Side-chain replacements in a minibinder against a Lysobacter amidase immunity protein

A phenylalanine stands out from one helix of the target, an amidase immunity protein of the Lysobacter type VI secretion system (T6SS). Its ring lay within the site covered by a 68-residue minibinder. All structures here were computed rather than measured, as was every judgment of whether a replacement strengthened, weakened or preserved binding.

Target sequence: MIRLALLMAALGMATDADATTTEARLTLKKWGLAHCVATHVEGHREPGGAAMAGYFQTGSHQSEEAYRNVRSFFDAWVVERPSVPKLPGTDLSLMTCINAYESPEYEQVVREQDRFL

Starting binder sequence: DLEKEFKGMTFKELLIKAFKALIEKNKKGKPIEVFGEPQNFKNPAEIYLFLKDFDKDSLIKLLLEIFS

Co-folded model of the target and the binder:
Amino acid sequence: MIRLALLMAALGMATDADATTTEARLTLKKWGLAHCVATHVEGHREPGGAAMAGYFQTGSHQSEEAYRNVRSFFDAWVVERPSVPKLPGTDLSLMTCINAYESPEYEQVVREQDRFL
Amino acid sequence: DLEKEFKGMTFKELLIKAFKALIEKNKKGKPIEVFGEPQNFKNPAEIYLFLKDFDKDSLIKLLLEIFS
């Protein structure tokens, strides 16, 4: 009885600390996708901007550098690694944003911003 | 001293404060100028998108203009 309760309390404390950092990273990660949509997906400035505002307000990163680094990642990705359609006139900018968001490179960029928490 | 207060704040705190202040000005229908330039914010997303590119020093300058 007591040993199980102590184990659950220890797990709860460690989980809370990891959960706080995990939640902060996820919120910044979503902010970056919203930036990509607002900036690089034609006609989506308002819904992308609204999402950016929401994730910024609920986020935990305190320094401009965190947001600049995330923004710079997407801006570079869109130029260097766009999704290329087979048919002329097809716009794959949303797919480009989603591919950047899912990349292991982006996961690393987001983890690097922990120093701004 | 407002300037001392703002200089002690983080970028996140300054941007949120400016965002809320401009929402309130916009809600009241007051003409909004930022550094001498008229602004017409159609919704809160446009206010955020306007502010997101400011650095900390520019946000402090803006807040001093609003609250001084």

In the starting model, Phe11, Lys12, Leu15 and Ile16 of binder helix 2 gathered around that ring, target Phe56. Binder helix 3 lay along the target helix bearing Arg45, Gly49, Met52 and Ala53, and formed salt bridges with target Arg45 and Arg71. Each trial was made on, and compared with, the best design so far, called the baseline.

Trial 1. K12I and I16E changed helix 2. Lys12 had hydrogen-bonded to the target backbone at Phe56, Gln57 and Gly59, while Ile16 had rested against target Phe56 and Gln57. Binding after these replacements was predicted to be far weaker. No reliable complex emerged, so new contacts could not be read. Isoleucine cannot make lysine's side-chain hydrogen bonds, and glutamate would put a charge beside an aromatic ring; either could have been responsible.

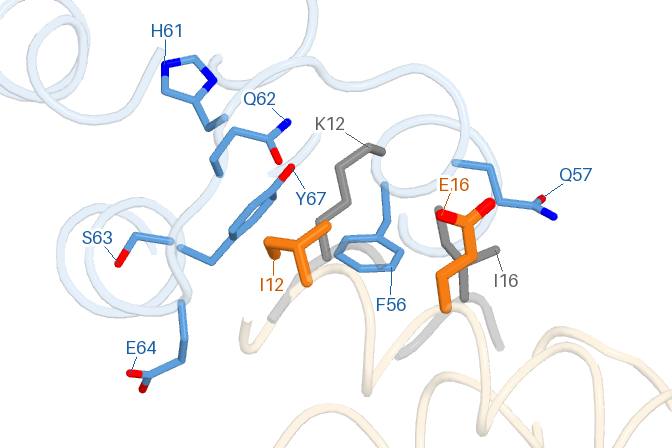
K12I and I16E near target Phe56, Gln57 and Gln62, with old side chains in gray, new ones in orange and target residues in blue. These views use one predicted model apiece and draw its polar contacts as dashes; the text goes by what most predictions agree on, which may be fewer bonds.

Trial 2. F11M and L15M placed methionines at two helix 2 positions that had touched target Phe56, with Phe11 also meeting target Ser63 and Glu64. The variant's predicted affinity was far lower than the baseline's, and its position on the target was uncertain. Methionine is nonpolar but flexible, so this patch probably depended on shape as well as hydrophobicity.

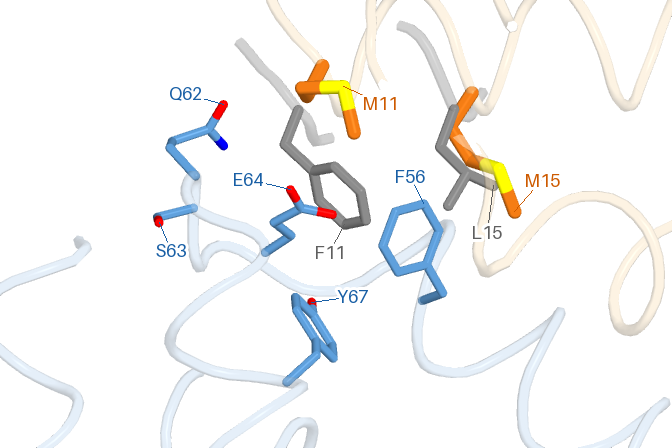
F11M and L15M beside target Phe56, Ser63, Glu64 and Tyr67.

Trial 3. L49V shortened a helix 3 side chain that had lain against target Arg45 and Gly49. In short, much worse binding was expected, and the model found no dependable placement. Glycine leaves a shallow hollow on a helix, which leucine may have filled and valine failed to reach. Valine's branching close to the backbone also suits a helix less well.

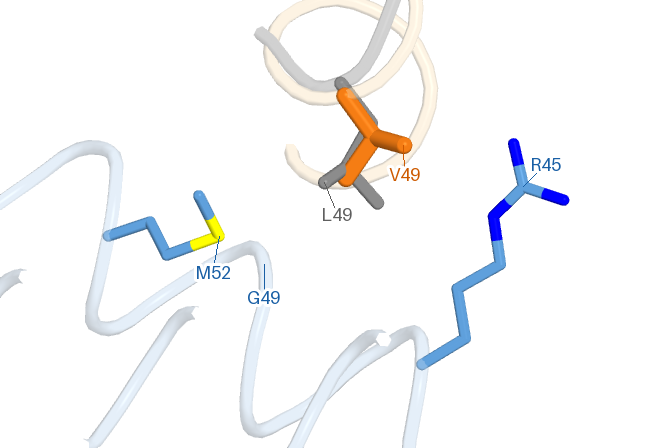
L49V opposite target Arg45, Gly49 and Met52.

Trial 4. Y48F removed the hydroxyl from Tyr48 of helix 3, which had hydrogen-bonded to target Trp31 while its ring covered target Met52, Ala53 and Phe56. When assessed, the binder outperformed the baseline in predicted binding, and Y48F was carried forward. Phe48 kept the ring contacts without the hydrogen bond. Elsewhere, binder Lys52 gained a backbone hydrogen bond to target Arg71, and binder Lys12 lost its bond to the Phe56 backbone. In this largely nonpolar patch, the hydroxyl may have cost more to strip of water than its hydrogen bond repaid.

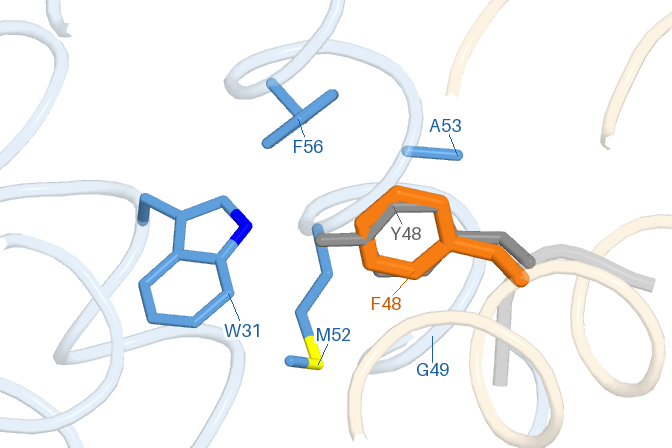
Y48F among target Trp31, Met52, Ala53 and Phe56.

Trial 5. F48L and K52L put two leucines on helix 3. Phe48 had covered target Met52, Ala53 and Phe56; Lys52 had touched target Met52 and made its backbone hydrogen bond to the similarly charged Arg71. Modelled binding after the pair was far weaker. Leu48 kept the same partners and Leu52 reached target Trp31, Phe56 and Tyr67, but binder Thr10 and Phe11 lost their hydrogen bonds to target Gln62. The new packing may have shifted the binder against that loop, so added nonpolar contact was no guarantee of improvement.

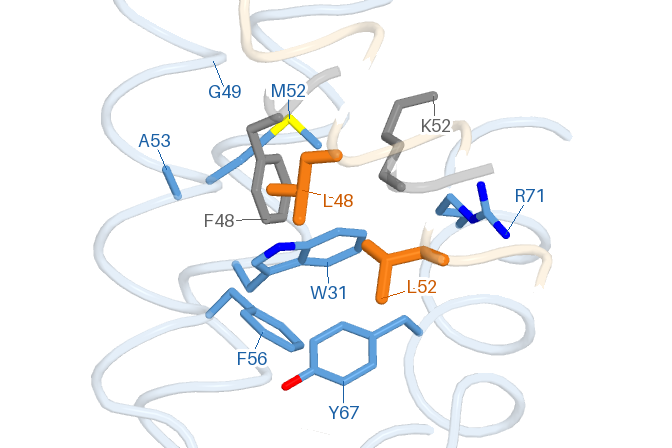
F48L and K52L with target Trp31, Met52, Phe56, Tyr67 and Arg71.

Trial 6. I16E and L49F altered both contact helices. Ile16 had met target Phe56 and Gln57, and Leu49 target Arg45, Gly49 and Met52. Computed affinity for the target fell far below the baseline's. Phe49 additionally reached target Ala38, but Glu16 retained only Phe56, and binder Phe19 lost touch with target Ala53 and Gln57. A carboxylate beside Phe56, or a bulky ring wedged over Gly49, could have loosened this part of helix 2.

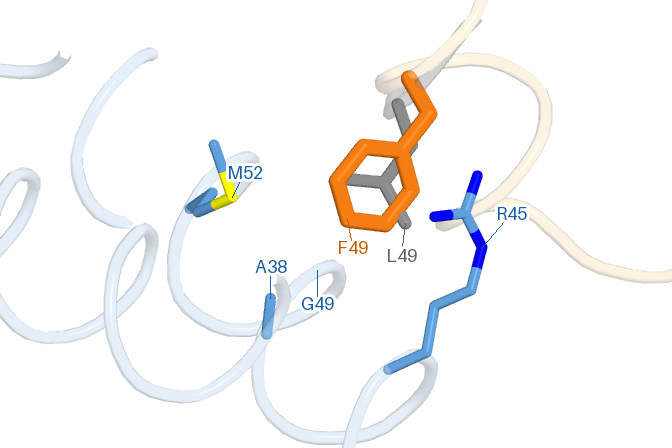
L49F facing target Ala38, Arg45, Gly49 and Met52.

Trial 7. K12F and D55E replaced the helix 2 lysine that had bonded to the backbone of target Gln57 and Gly59, and a loop aspartate that had only grazed target Glu64. The prediction, in brief, was much worse binding, with no trustworthy arrangement of the chains. K12F seemed the likelier cause, since a phenyl ring offers no hydrogen bond to backbone carbonyls, although neither replacement was tested alone.

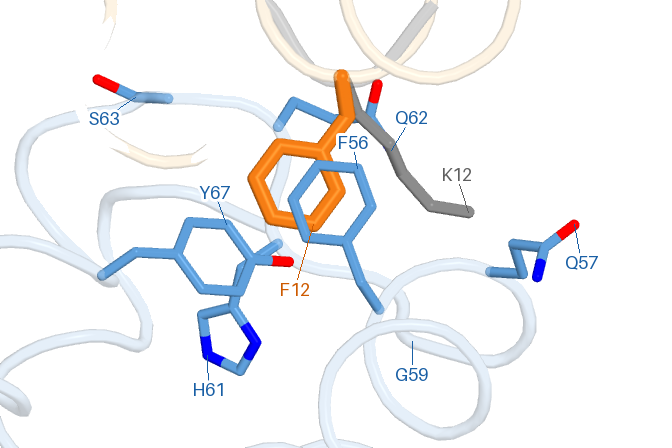
K12F, laid onto the earlier design's pose, near target Phe56, Gln57, Gly59 and Gln62.

Trial 8. D53E lengthened the helix 3 acid that had paired with target Arg71, and D55S removed the loop charge at the fringe of target Glu64. This binder was predicted to outperform the baseline, and both replacements were kept. Glu53 preserved the salt bridge, Ser55 remained marginal, and binder Phe48 gained contact with target Trp31. Hydrogen bonds from binder Lys12 to target Gln57 and from binder Lys52 to target Arg71 disappeared. The longer acid may have reached arginine more comfortably, or serine may have eased repulsion from Glu64.

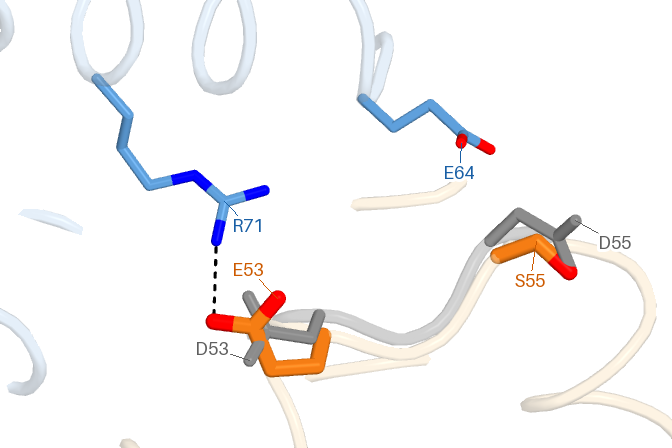
D53E and D55S alongside target Glu64 and Arg71.

Trial 9. F11Y added a hydroxyl to the helix 2 ring that had nestled against target Phe56, Ser63, Glu64 and Tyr67. Predicted binding after F11Y was about the same, and the baseline stood. Tyr11 kept those contacts and the main-chain hydrogen bond with target Gln62, suggesting that the ring did the work and the hydroxyl was merely accommodated.

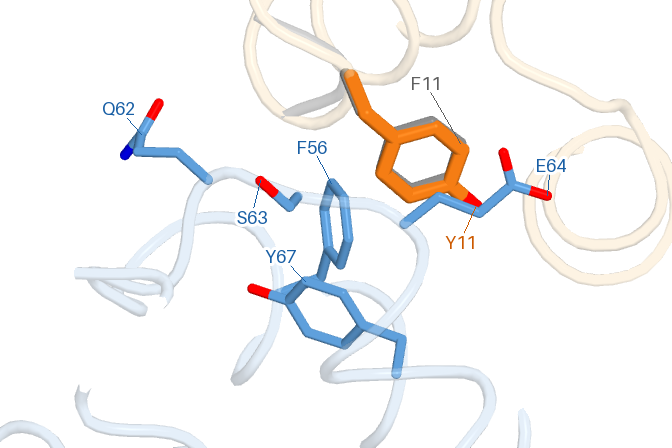
F11Y against target Phe56, Gln62, Ser63, Glu64 and Tyr67.

Trial 10. F54H changed a binder loop residue that had made no lasting contact with the target. The variant's computed affinity was similar to the baseline's, and it was not adopted. His54 only brushed target Glu64, probably too lightly to matter.

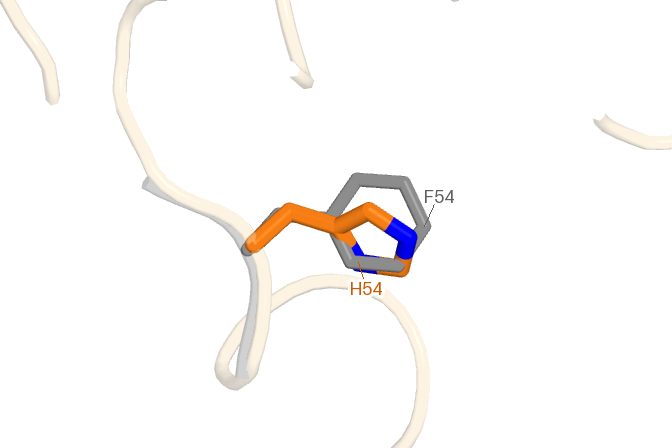
F54H, with no target residue near enough to be drawn.

Trial 11. F48M and L49M replaced neighbors on helix 3. Phe48 had touched target Trp31, Met52, Ala53 and Phe56, and Leu49 target Arg45 and Gly49. In short, worse binding was predicted. Met49 extended to target Ala38, but Met48 lost Trp31 and Phe56, and binder Lys12 lost its main-chain bond with target Gln62. New hydrogen bonds from binder Lys52 to target His35 and Thr39 apparently did not compensate, perhaps because a flexible chain could not span the patch as the ring had.

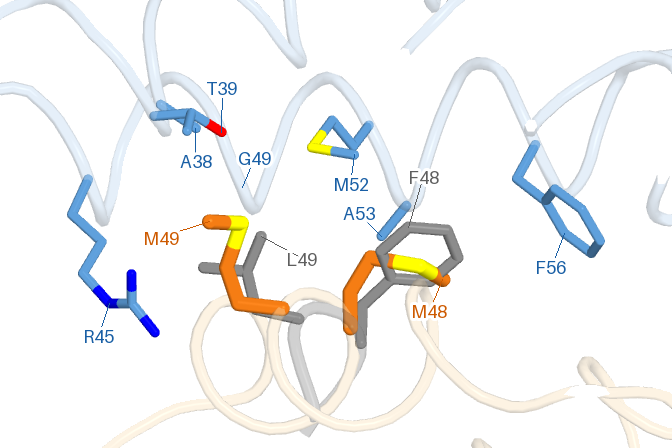
F48M and L49M over target Ala38, Arg45, Gly49, Met52, Ala53 and Phe56.

Trial 12. K12W and L15A changed two helix 2 residues that had flanked target Phe56, with Lys12 also bonding to the backbone of target Gly59. On assessment, the binder fell far short of the baseline in predicted binding, and it could not be placed with confidence. Tryptophan may have crowded the target loop, while alanine would have left part of Phe56 uncovered.

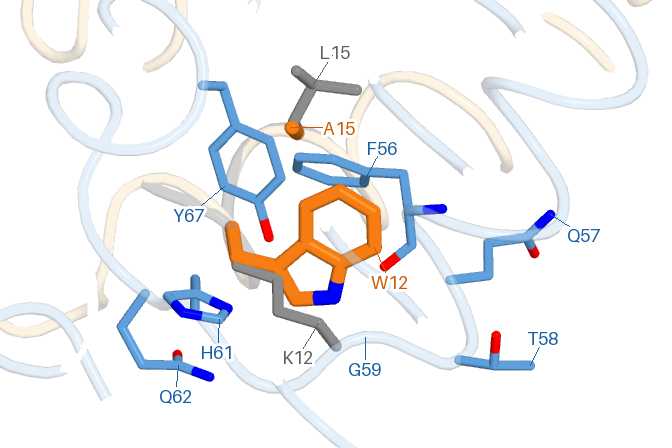
K12W and L15A, laid onto the earlier design's pose, near target Phe56, Gly59 and Gln62.

Trial 13. A45G and L49E altered the helix 3 face over target Gly49. Ala45 had also touched target Glu46 and Ala50, and Leu49 target Arg45. Binding after these replacements was expected to be far weaker, and no well-defined complex resulted. Although Arg45 offered an opposite charge nearby, glutamate probably suited the close packing over Gly49 poorly. Glycine would also have removed a packing methyl group and could have destabilized the binder helix.

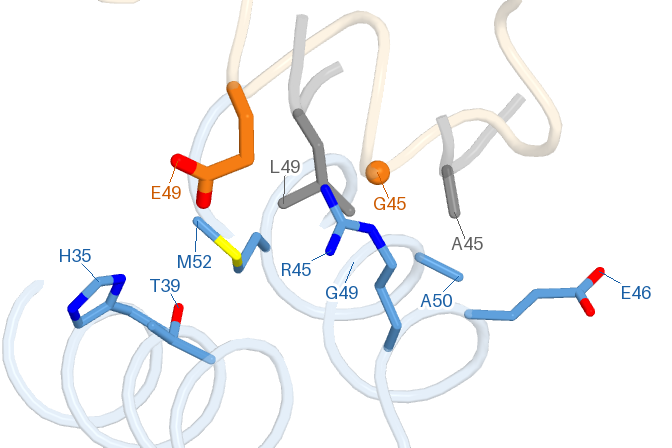
A45G and L49E across from target Arg45, Glu46, Gly49 and Ala50.

Trial 14. F35L changed a loop residue with no persistent target contact, and K56H a helix 4 residue whose backbone had hydrogen-bonded to target Glu64. The variant's predicted affinity was close to that of the baseline, which was retained. Leu35 likewise made no stable contact, and His56 kept the bond, presumably because a main-chain interaction depends little on the side chain.

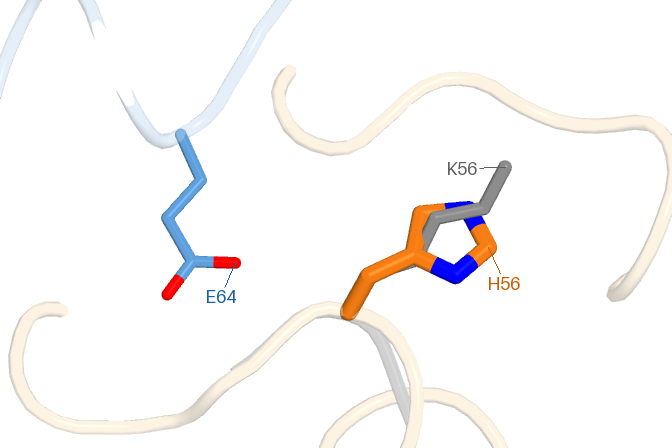
K56H next to target Glu64.

Trial 15. F19Y and F48W enlarged two rings. Phe19 on helix 2 had met target Ala53 and Gln57, and Phe48 on helix 3 target Trp31, Met52, Ala53 and Phe56. Put briefly, the prediction was much worse binding. Tyr19 kept its partners, but Trp48 lost Trp31. Binder Thr10 no longer packed against target Gln62, and binder Phe11 lost both its main-chain bond to Gln62 and its contact with target Tyr67. The bulky indole may have displaced the binder, although this pair alone could not establish that.

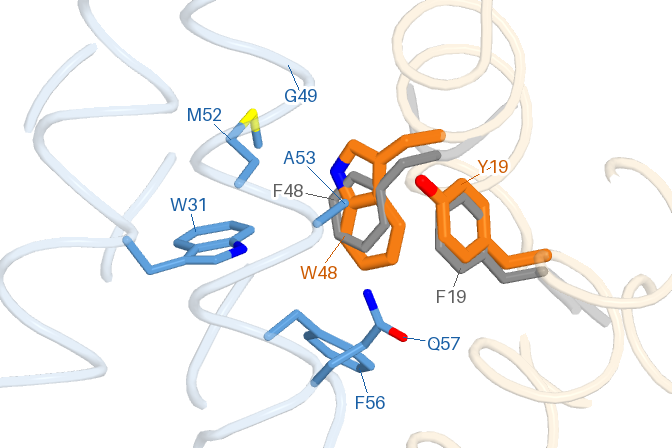
F19Y and F48W around target Trp31, Met52, Ala53, Phe56 and Gln57.

Trial 16. E13T replaced a helix 2 glutamate that had scarcely reached target Gln62. In modelled binding, the variant performed like the baseline, and it was not carried forward. Thr13 was equally peripheral, which suggested that the charge here contributed little.

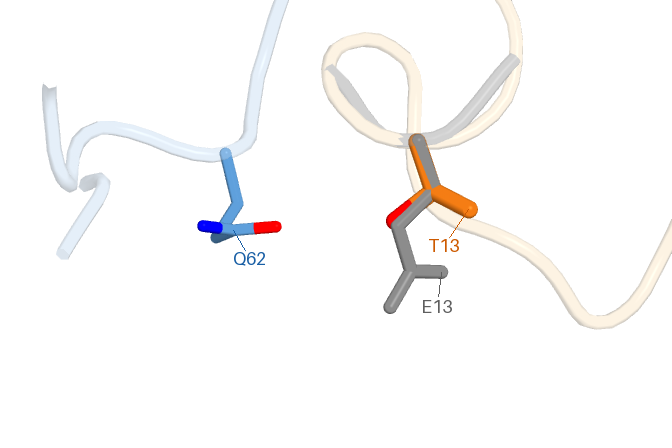
E13T near target Gln62.

Trial 17. F19Y was paired with K52V. Phe19 had rested on target Ala53 and Gln57, while Lys52 of helix 3 had touched target Met52 and held its positive charge near target Arg71. Binding after the pair was predicted to be stronger, and both replacements were kept. Val52 packed against target Trp31 and made a backbone hydrogen bond to Arg71, while Tyr19 retained only Ala53. Binder Phe48 gave up Trp31, and binder Lys12 stopped packing against target Gly59. Relief of charge repulsion, together with a compact nonpolar contact, was a plausible reason, but the share of each replacement remained unknown.

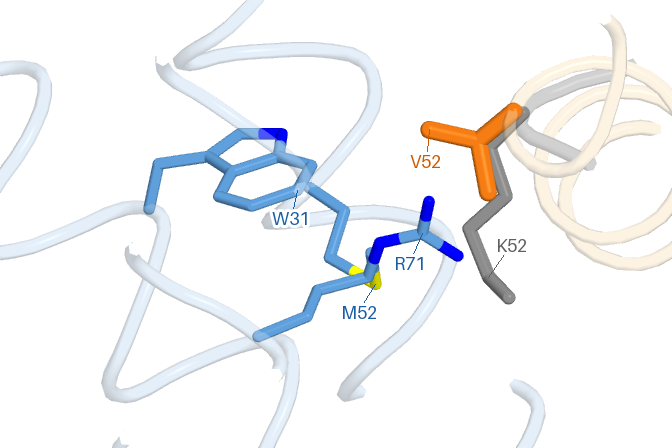
K52V among target Trp31, Met52 and Arg71.

The design from trial 17 was the best overall. It carried F19Y, Y48F, K52V, D53E and D55S, had a confidently modelled interface, and was predicted to bind far better than the starting design.

Final binder sequence: DLEKEFKGMTFKELLIKAYKALIEKNKKGKPIEVFGEPQNFKNPAEIFLFLVEFSKDSLIKLLLEIFS

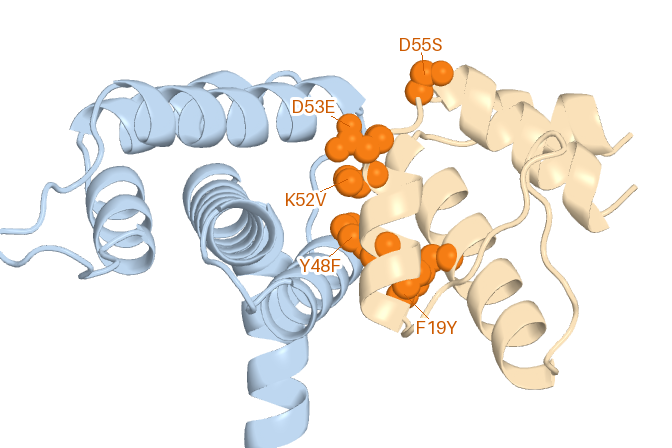
The final complex, with the target in pale blue, the binder in pale orange and side chains that differ from the start as orange spheres.

On binder helix 2, the predictions favored a close-fitting collar around target Phe56: phenylalanine or tyrosine at position 11, leucine at 15 and isoleucine at 16, with lysine at 12 to reach the target backbone. Variants that traded this lysine for a hydrophobic residue, altered Leu15 or put an acid at 16 all fared far worse, although each carried a second replacement. So did variants that loosened the hold of binder Thr10 and Phe11 on target Gln62. Position 19 supplied an aromatic ring over target Ala53, with no separate evidence that tyrosine surpassed phenylalanine.

On binder helix 3, the predictions favored phenylalanine at 48 and leucine at 49, the preferences supported by single replacements, alongside the small Ala45. Leucine, methionine or tryptophan at 48, and every alternative tried at 49, appeared only in variants that lost ground. The best design met target Arg45 and Arg71 with binder Glu46 and Glu53, and carried small neutral side chains at 52 and 55, while binder positions 13, 35, 54 and 56 tolerated the replacements tried. Overall, the models favored preserving the size and shape of the nonpolar core, keeping acids out of it, and avoiding like charges near target Arg71 and Glu64.